Biochemist: Our target is a bacterial EndoU nuclease domain-containing protein. Its sequence: MVHNAGSNYSTSRVPHRTKPRIEEGNLNEGWKHIDARHVTGNHPKGSGDLFPSGTTRKQIEDAAQIVVKKGTRISDPSKRIQTFEKVIKVNGRRDLVRVIVDADDFNRVITIFPVRGGG
The starting binder, a 71-residue minibinder, reads: YDDDDDDDDDFNWDNYDDSDDDDDSSSRSRREWVELFNEFFQELYDEFGDEMDSDEIVDKAEELADDYLRS

Predicted starting complex, target first:
Amino acid sequence: MVHNAGSNYSTSRVPHRTKPRIEEGNLNEGWKHIDARHVTGNHPKGSGDLFPSGTTRKQIEDAAQIVVKKGTRISDPSKRIQTFEKVIKVNGRRDLVRVIVDADDFNRVITIFPVRGGG
Amino acid sequence: YDDDDDDDDDFNWDNYDDSDDDDDSSSRSRREWVELFNEFFQELYDEFGDEMDSDEIVDKAEELADDYLRS
Repeated sequence: MVHNAGSNYSTSRVPHRTKPRIEEGNLNEGWKHIDARHVTGNHPKGSGDLFPSGTTRKQIEDAAQIVVKKGTRISDPSKRIQTFEKVIKVNGRRDLVRVIVDADDFNRVITIFPVRGGG
Repeated sequence: YDDDDDDDDDFNWDNYDDSDDDDDSSSRSRREWVELFNEFFQELYDEFGDEMDSDEIVDKAEELADDYLRS
């Protein structure tokens, strides 16, 4: 397919506001990481900033979609890794939520977390 | 088959306004921090994504951005 001058050849690259996908992943990224660092706090390397107690995977998936579709991009749009932020309410608590996706892999979510800073 | 072609434009629980932001000429240093953070994140993720979890990468990228701007 060569009619597109200047086009990319990545077949898994999607528009940056595409619905993000949270896959199972592993302890480094994806659902297992998010759950361990940001939901249960049971990650072998320690807890990160936690969503409110009782937050479910579906709530986190919905939050990721909202942040990617409606949030502020804070990454360079020419890069593969895209980062978005938005203040949203998750399970009753308002937080600035940051989502990091790999736009060359169908917007697979690397991680999502509340940016608490100290809280 | 892909159903993410659109949008939800008529229904939007985001009717709230965002908190507040005010414009400030000093916000240029925050833009620099964000650019540095994302550049460091991508570099670390590309090189160490199999060894460091994404929280470690976030923490390191923030530390590098802070160090760059602080000195």
How does it sit?

Structural biologist: Two binder helices do most of the work, after a long acidic loop. In helix 1, Phe41 and Tyr45 cover the target's strand residues Ile81 and Ile110, while Asn38 hydrogen-bonds nearby. Where the connecting loop runs into helix 2, Asp53, Ser54 and Asp55 meet the target's His33 and Arg37, and further along Glu62 pairs with its Arg98. Keep in mind that every pose and every binding effect we discuss was computed by a structure prediction model; none was measured.

Biochemist: Would you keep the Tyr16→Arg, Asp55→Pro variant or drop it? Tyr16 is in the loop, grazing the target's Lys86 to Ile88. Asp55, in helix 2, hydrogen-bonds to His33 and His38 and forms a salt bridge with Arg37.

Structural biologist: Drop it; predicted binding suffers. The model can't place either new residue reliably, so the new contacts are unknown. I'd infer that proline hurts because its side chain has no polar group to offer the target's histidines, but the two changes were not separated. The starting design remains the best design so far.

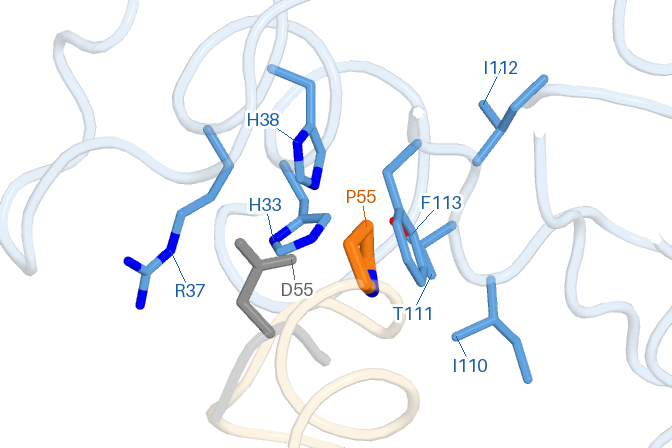
Close-up of Asp55→Pro laid onto the earlier pose, with the old side chain gray, the new one orange and target residues, including His33, Arg37 and His38, blue. The close-ups each come from a single predicted structure, whose polar contacts are dashed; only those that persist from model to model count as bonds in the text.

Biochemist: Claim: the Val34→Arg variant is predicted to be a better binder than the best design so far. Agree or disagree? Val34 sits in helix 1, against the target's Ile74.

Structural biologist: Agree; it is predicted to bind far better. Arg34 still packs against Ile74, probably because its long stem is greasy enough to replace valine there. Around it, the binder's Phe37 gains packing on Ile100, and Asn38 moves its hydrogen bond from the backbone of Ile74 to that of Ile81. Ser54 loses its bond to His33. These shifts don't fully explain so large a gain. Arg34 carries forward.

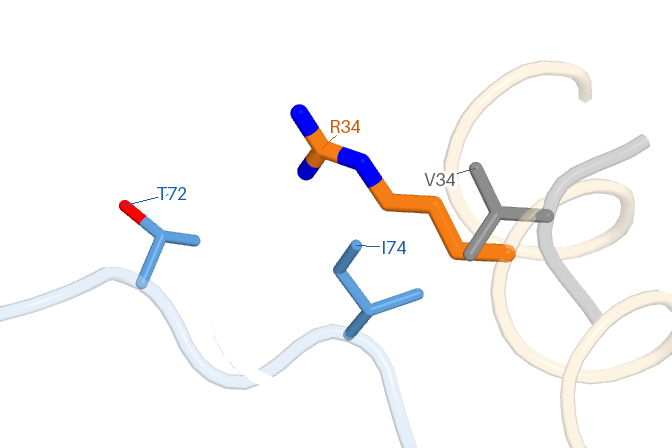
Close-up of Val34→Arg, with the target's Thr72 and Ile74.

Biochemist: Is the binder predicted to do better or worse after Glu51→Ala plus Glu62→Gln? Glu51 is in the loop between the helices, where its backbone hydrogen-bonds to the target's Lys45. Glu62 is the helix 2 partner of Arg98.

Structural biologist: Far worse, by the prediction. Ala51 keeps the backbone bond to Lys45, but Gln62 has no steady contact with the target, and the whole pose shifts. The likely reason is charge: glutamine is neutral and can't form a salt bridge with Arg98. Still, the changes came as a pair. Neither is kept.

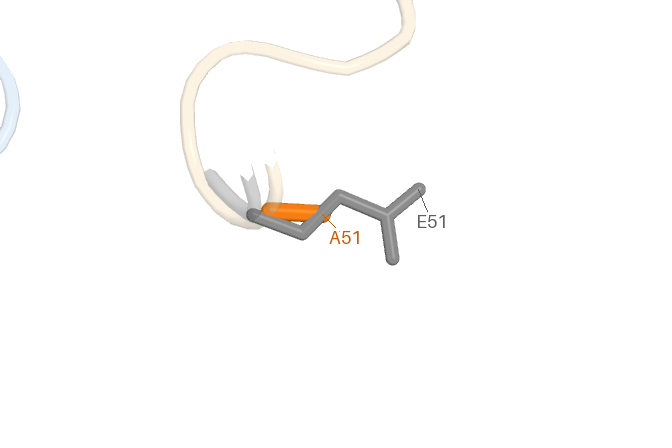
Close-up of Glu51→Ala, with no target residue close enough to be drawn.

Biochemist: Quick question: do Asp53→Tyr and Ser54→Asn together improve predicted binding to the target? Asp53 nestles among Asn28, His33 and His43, with a salt bridge to Arg37. Ser54 pairs backbone to backbone with Asn28 and packs on His33 and Thr111.

Structural biologist: No, it's predicted to bind far worse. Neither new side chain has a trustworthy position, so I can only describe what was there before. A plausible cause is that tyrosine is bulky and lacks the negative charge that Asp53 offers Arg37. What Asn54 contributes can't be told apart. The best design so far keeps Asp53 and Ser54.

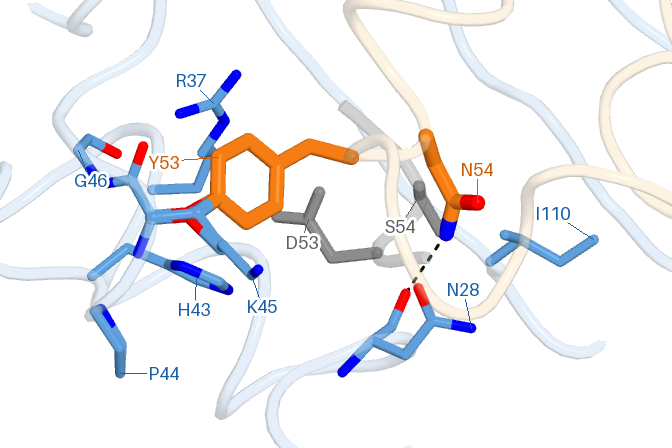
Close-up of Asp53→Tyr and Ser54→Asn, with target residues including Asn28, Arg37, His43 and Lys45.

Biochemist: Would Glu35→Arg with Asp55→Thr leave the binder binding the target any differently, in the prediction, from the best design so far? Glu35, in helix 1, lies close to the target's Asp76. Asp55 now packs on His33 and Arg37 and keeps its salt bridge with Arg37.

Structural biologist: Yes, more strongly, the model predicts. Arg35 makes only slight contact with Ile74 and Asp76, but two negative charges no longer face each other, which may be what helps. Thr55 gives up the salt bridge with Arg37, yet hydrogen-bonds to His33 and His38. The pose also shifts, and the binder's Asp53 picks up a salt bridge with Lys45. The credit can't be divided, and both changes carry forward.

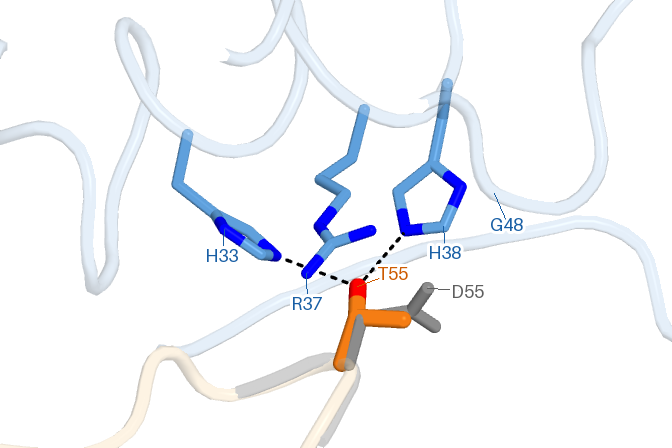
Close-up of Asp55→Thr, with the target's His33, Arg37, His38 and Gly48.

Biochemist: Should I expect Asn38→Lys and Glu39→Leu to leave predicted binding to the target intact, or change it? Both are in helix 1. Asn38 hydrogen-bonds to Thr83 and the backbone of Ile81; Glu39 packs on Lys79 but has Asp76 uncomfortably near.

Structural biologist: Change it, for the worse, and by a large margin in the prediction. The new side chains can't be placed with confidence. Leucine would remove the clash of like charges with Asp76, but it also has no charge to attract Lys79, which may be the greater cost. Which of the two changes matters more is unresolved, and both are discarded.

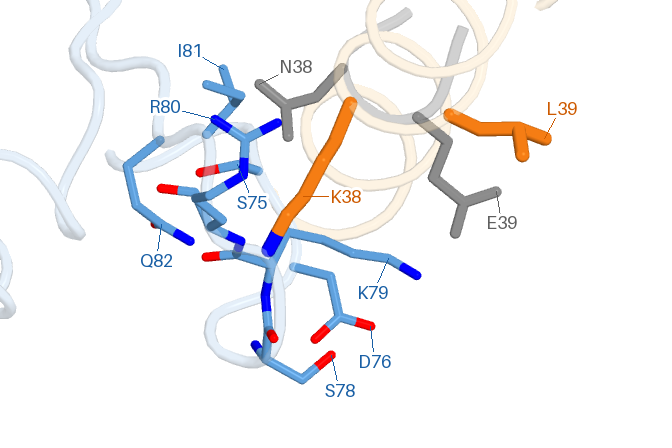
Close-up of Asn38→Lys and Glu39→Leu laid onto the earlier pose, with target residues including Ser75, Asp76, Lys79 and Ile81.

Biochemist: Would you keep the Arg35→Met, Glu62→Lys variant or drop it? Arg35 only brushes the target, while Glu62 holds Arg98.

Structural biologist: Drop it; predicted binding falls sharply. Met35 brushes Ile74 and Asp76 much as Arg35 does. Lys62 instead packs on the target's Gly119, and the salt bridge is gone. I suspect repulsion, since lysine and Arg98 are both positive. The pose shifts too, costing the backbone hydrogen bonds from the binder's Gly49 to Asn28 and from Glu51 to Lys45. Arg35 and Glu62 stay.

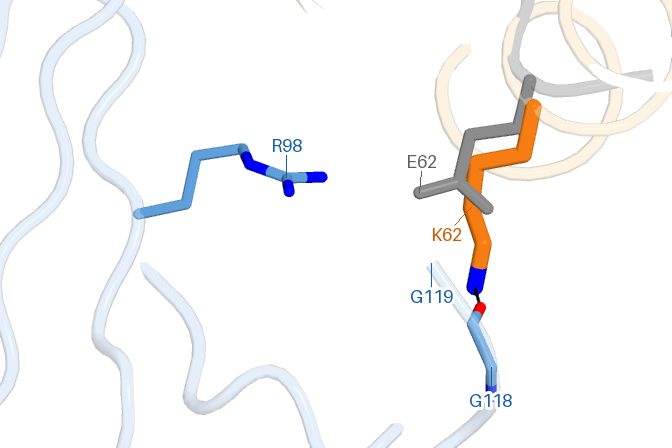
Close-up of Glu62→Lys, with the target's Arg98, Gly118 and Gly119.

Biochemist: Claim: the Asp17→Trp variant is predicted to be a better binder than the best design so far. Agree or disagree? Asp17 is in the loop before helix 1 and has no steady contact with the target.

Structural biologist: Disagree; the two are predicted to be about equal. Trp17 merely grazes the target's Arg73, even though the pose shifts. A large aromatic ring probably adds little when it finds so little surface to cover. Asp17 remains.

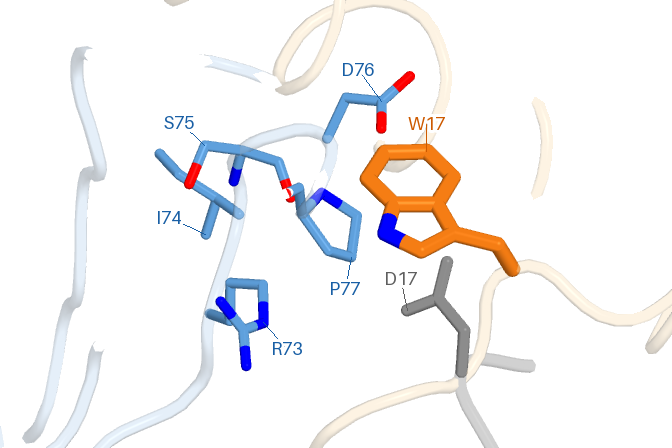
Close-up of Asp17→Trp, the old binder laid onto the new pose, with target residues including Arg73, Ile74 and Asp76.

Biochemist: Does the model expect stronger or weaker binding after Phe37→Thr? In helix 1, Phe37 packs on the target's Arg98 and Ile100.

Structural biologist: Weaker, according to the model. Thr37 has no steady contact with the target, and the binder's Asp53 loses its salt bridge with Lys45 as well. Threonine is probably too small to replace the aromatic surface over Arg98 and Ile100. This change was made alone, so the predicted loss does belong to it. Phe37 stays.

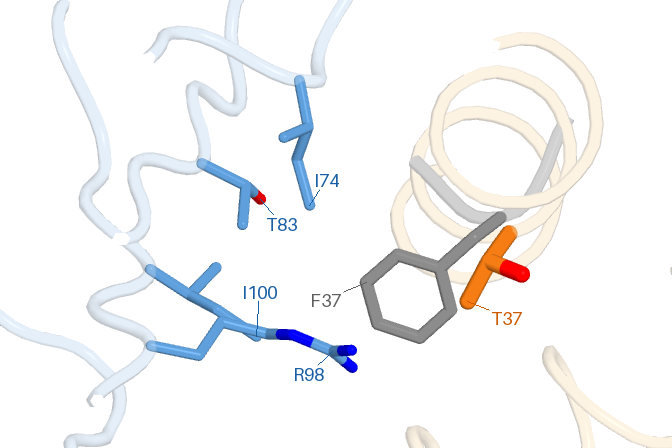
Close-up of Phe37→Thr, with the target's Ile74, Thr83, Arg98 and Ile100.

Biochemist: Quick question: does combining Asp6→Gly, Phe37→Tyr, Tyr45→Phe and Asp53→Asn improve predicted binding to the target? Loop residue Asp6 hydrogen-bonds to Gln65 and, through its backbone, to Lys69. Tyr45 bonds to Glu29 and Arg108 and packs on Ile81 and Ile110. Asp53 bridges Arg37 and Lys45.

Structural biologist: No, it's predicted to bind much worse. None of the four new residues has a dependable position. One likely contributor is Asn53, which is close to aspartate in size but has no charge for Arg37 and Lys45. Even so, four changes at once leave the blame shared, and all are dropped.

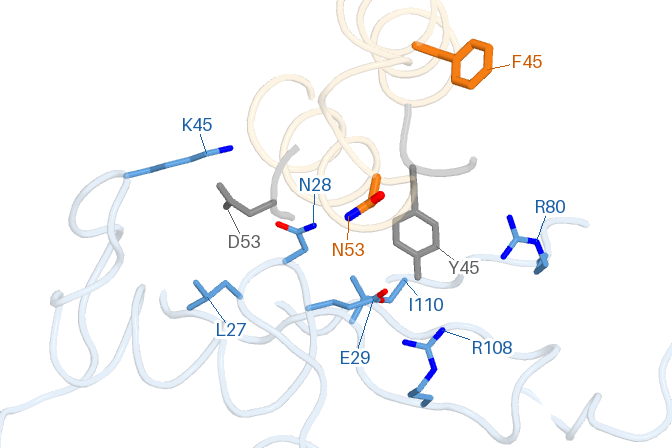
Close-up of Asp53→Asn and Tyr45→Phe laid onto the earlier pose, with target residues including Glu29, Lys45, Arg108 and Ile110.

Biochemist: Would Asp6→Tyr plus Gln42→Asp leave the binder binding the target any differently, by the prediction, from the best design so far? Gln42, in helix 1, packs on Ile81 and hydrogen-bonds to the backbones of Arg80 and Ile81.

Structural biologist: Yes, far more weakly, the prediction says. Tyr6 packs on the target's Ile66 but loses the bonds to Gln65 and Lys69. Asp42 still packs on Ile81 and gains a salt bridge with Arg80, yet the hydrogen bonds to the target's backbone vanish. Aspartate is shorter than glutamine, so it may not reach them. The pair isn't separated, and neither change is kept.

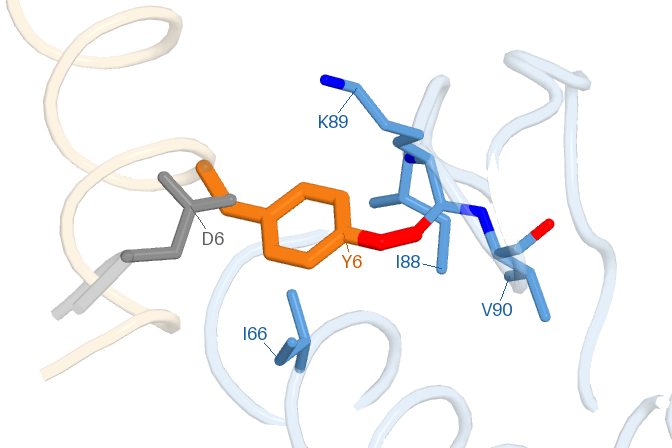
Close-up of Asp6→Tyr, the old binder laid onto the new pose, with the target's Ile66, Ile88, Lys89 and Val90.

Biochemist: Should I expect Trp13→Thr and Ser54→Ala to leave predicted binding to the target intact, or change it? Trp13 is a loop residue packed on Lys69. Ser54 bonds to Asn28 and His33.

Structural biologist: Change it, for the better, in the model's estimate. Thr13 touches nothing steadily. Ala54 loses the side chain's hydrogen bonds but keeps the backbone pairing with Asn28, and packs on His33 and Thr111. Asp53 trades its salt bridge with Lys45 for a hydrogen bond to His43. On balance contacts are lost, so they don't explain the gain. Both changes carry forward, with the credit undivided.

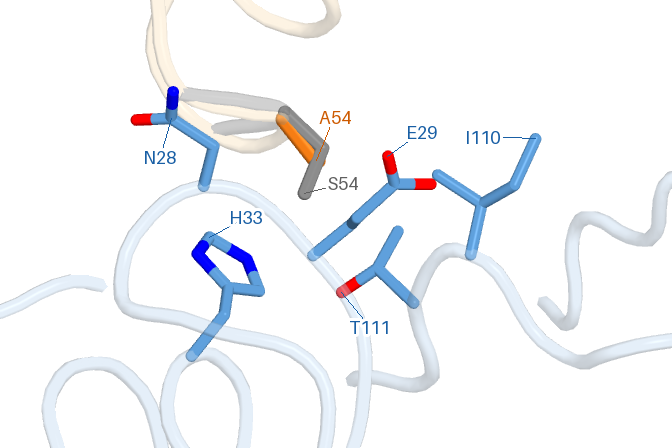
Close-up of Ser54→Ala, with target residues including Asn28, His33, Ile110 and Thr111.

Biochemist: Would you keep the Leu44→Ile variant or drop it? Leu44 is in helix 1 but makes no steady contact with the target.

Structural biologist: Either way; predicted binding doesn't shift. Ile44 doesn't touch the target either, though in a shifted pose Asp53 swaps its His43 hydrogen bond for a salt bridge with Lys45. Leucine and isoleucine are both greasy and alike in size, which probably explains the quiet result. Leu44 stays in the best design so far.

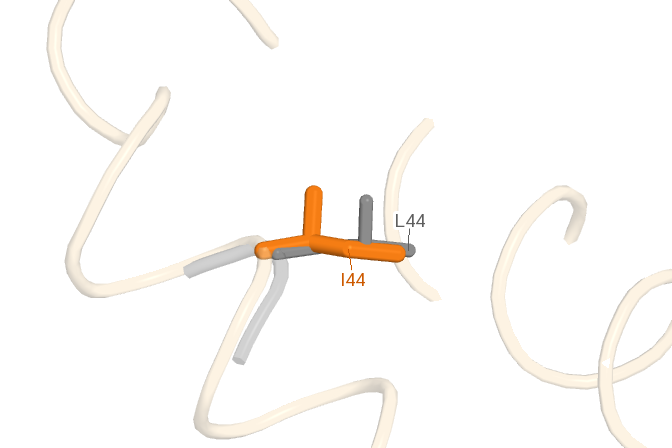
Close-up of Leu44→Ile, with no target residue close enough to be drawn.

Biochemist: Claim: a variant with Asp7→Tyr, Gln42→Asp, Tyr45→Arg and Thr55→Asp is predicted to be a better binder than the best design so far. Agree or disagree? Asp7 is an idle loop residue; the other three positions all touch the target.

Structural biologist: Disagree; it is predicted to bind far worse. Tyr7 stays idle. Asp42 pairs with Arg80 but loses its hydrogen bonds to the target's backbone, while Asp55 regains the salt bridge with Arg37. Arg45 reaches Glu29 and Asp102, but sits near Arg80 and Arg108 and no longer packs on Ile81. Crowding positive charges together is a likely cost, though four changes share the result. None is kept.

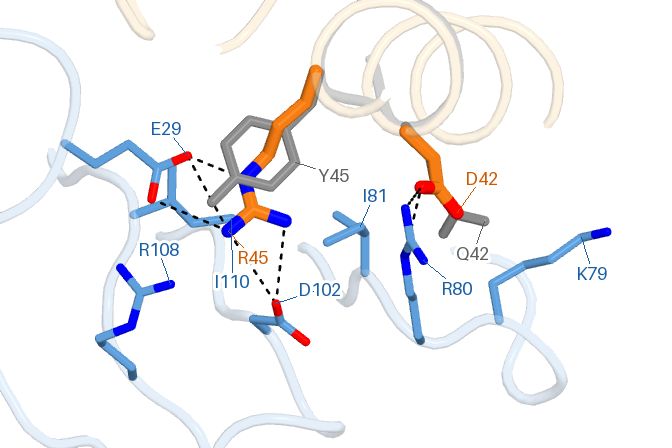
Close-up of Tyr45→Arg and Gln42→Asp, with target residues including Glu29, Arg80, Asp102 and Arg108.

Biochemist: Is predicted binding better or worse after Asp4→Tyr with Gln42→Asp? Asp4, in the loop, scarcely meets the target's Gln65.

Structural biologist: Worse, apparently, in the prediction. Tyr4 finds no steady contact. Asp42 packs on Ile81 but makes no hydrogen bond to the backbone of Arg80 or Ile81, and this time no salt bridge with Arg80. The binder's Glu39 also stops packing on Lys79. Aspartate's shorter reach again seems the likeliest reason, without being proven. Asp4 and Gln42 stay.

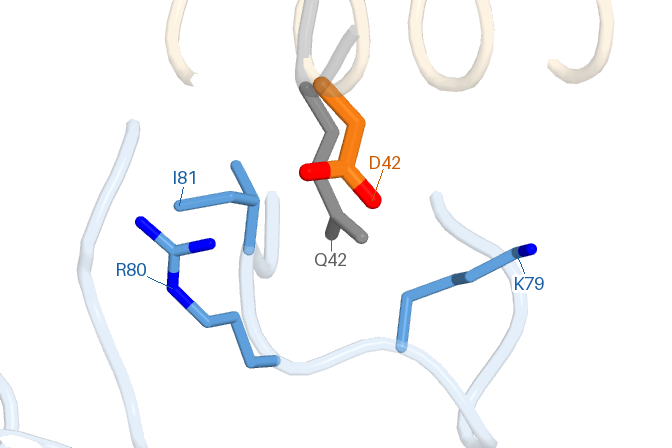
Close-up of Gln42→Asp, with the target's Lys79, Arg80 and Ile81.

Biochemist: Quick question: do Asn12→Glu, Asp17→His, Asp18→Ser and Glu39→Asp, taken together, improve predicted binding to the target? The first three are loop positions, and only Asp18 has a steady contact, a hydrogen bond to Thr72. Glu39 still lies between Lys79 and Asp76.

Structural biologist: Yes, predicted binding goes up. Glu12, His17 and Ser18 have no steady contact, so the bond to Thr72 is lost. Asp39 forms a salt bridge with Lys79, and its clash with Asp76 is no longer seen; the shorter acid may simply sit better between those two charges. The pose shifts, and Asp53 returns to Lys45. All four changes carry forward, though none can be credited alone.

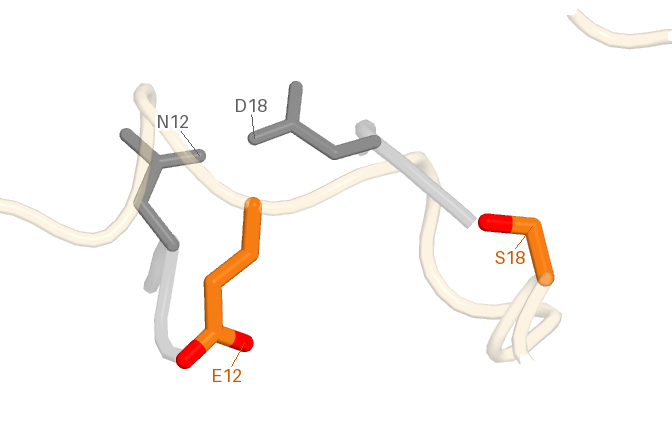
Close-up of Asn12→Glu and Asp18→Ser, the old binder laid onto the new pose, with no target residue close enough to be drawn.

Biochemist: Would Asp5→Gln and Glu56→Trp leave the binder binding the target any differently, as predicted, from the best design so far? Asp5 packs on Arg17 from the loop, and Glu56, in helix 2, forms a salt bridge with Lys45.

Structural biologist: No, essentially no differently, as far as the model can tell. Gln5 packs on Ile66 instead. Trp56 only skims Arg37, and the backbone bonds from Gly49 and Glu51 disappear, while Asp53 gains one to Asn28. Losing the Lys45 salt bridge should cost something, so the contacts don't explain the level result. Asp5 and Glu56 stay.

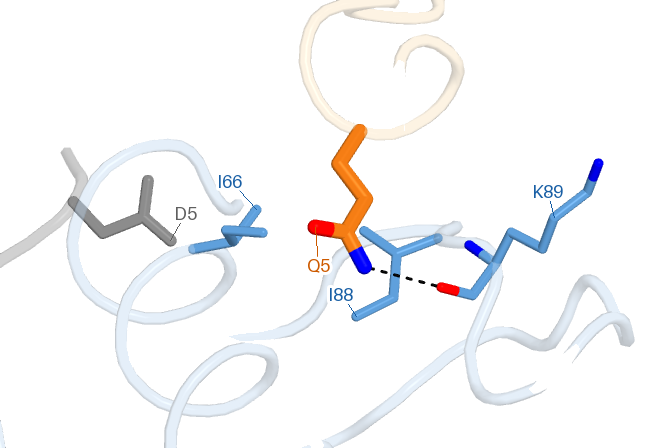
Close-up of Asp5→Gln, the old binder laid onto the new pose, with the target's Ile66, Ile88 and Lys89.

Biochemist: So which design comes out on top, and what does this target want from a binder?

Structural biologist: The best overall is the candidate that brought in Glu12, His17, Ser18 and Asp39, on top of Arg34, Arg35, Thr55, Thr13 and Ala54. It is predicted to bind far better than the starting design.
Final sequence: YDDDDDDDDDFETDNYHSSDDDDDSSSRSRREWRRLFNDFFQELYDEFGDEMDATEIVDKAEELADDYLRS

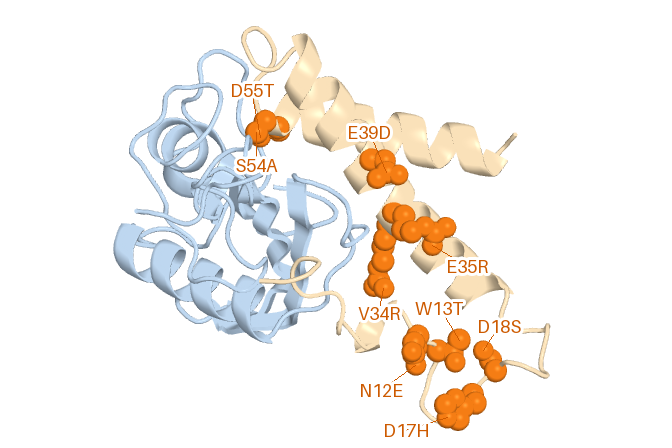
The whole final complex, target pale blue and binder pale orange, with side chains that differ from the start as orange spheres.

Biochemist: And the lessons?

Structural biologist: These are what the predictions favor, not proven rules. The clearest come from changes made alone: a long arginine at 34, against the target's Ile74, and phenylalanine at 37, over Arg98 and Ile100, where threonine is too little.

Other lessons rest on grouped changes. Keep acids facing the target's basic residues: Asp53 for Arg37 and Lys45, Glu62 for Arg98, and Asp39 for Lys79. Every replacement tried at 53 and 62 came in a losing candidate. Keep Asn38 and Gln42 for their hydrogen bonds along the strand at Ile81, and Tyr45 for both its packing and its polar contacts. Position 54 seems to want something small, and 55 something polar that can reach His33 and His38.

Phe41 on the isoleucines, Asp46 with Arg80 and Val58 on Phe113 look important too, but they were never varied.

The predictions advise against proline at 55 and against positive charge near Arg98 or between Arg80 and Arg108. An acid at 35, facing Asp76, is probably best avoided as well. And don't expect much from decorating positions that miss the target: changes at 17 and 44, each tried alone, left predicted binding where it was.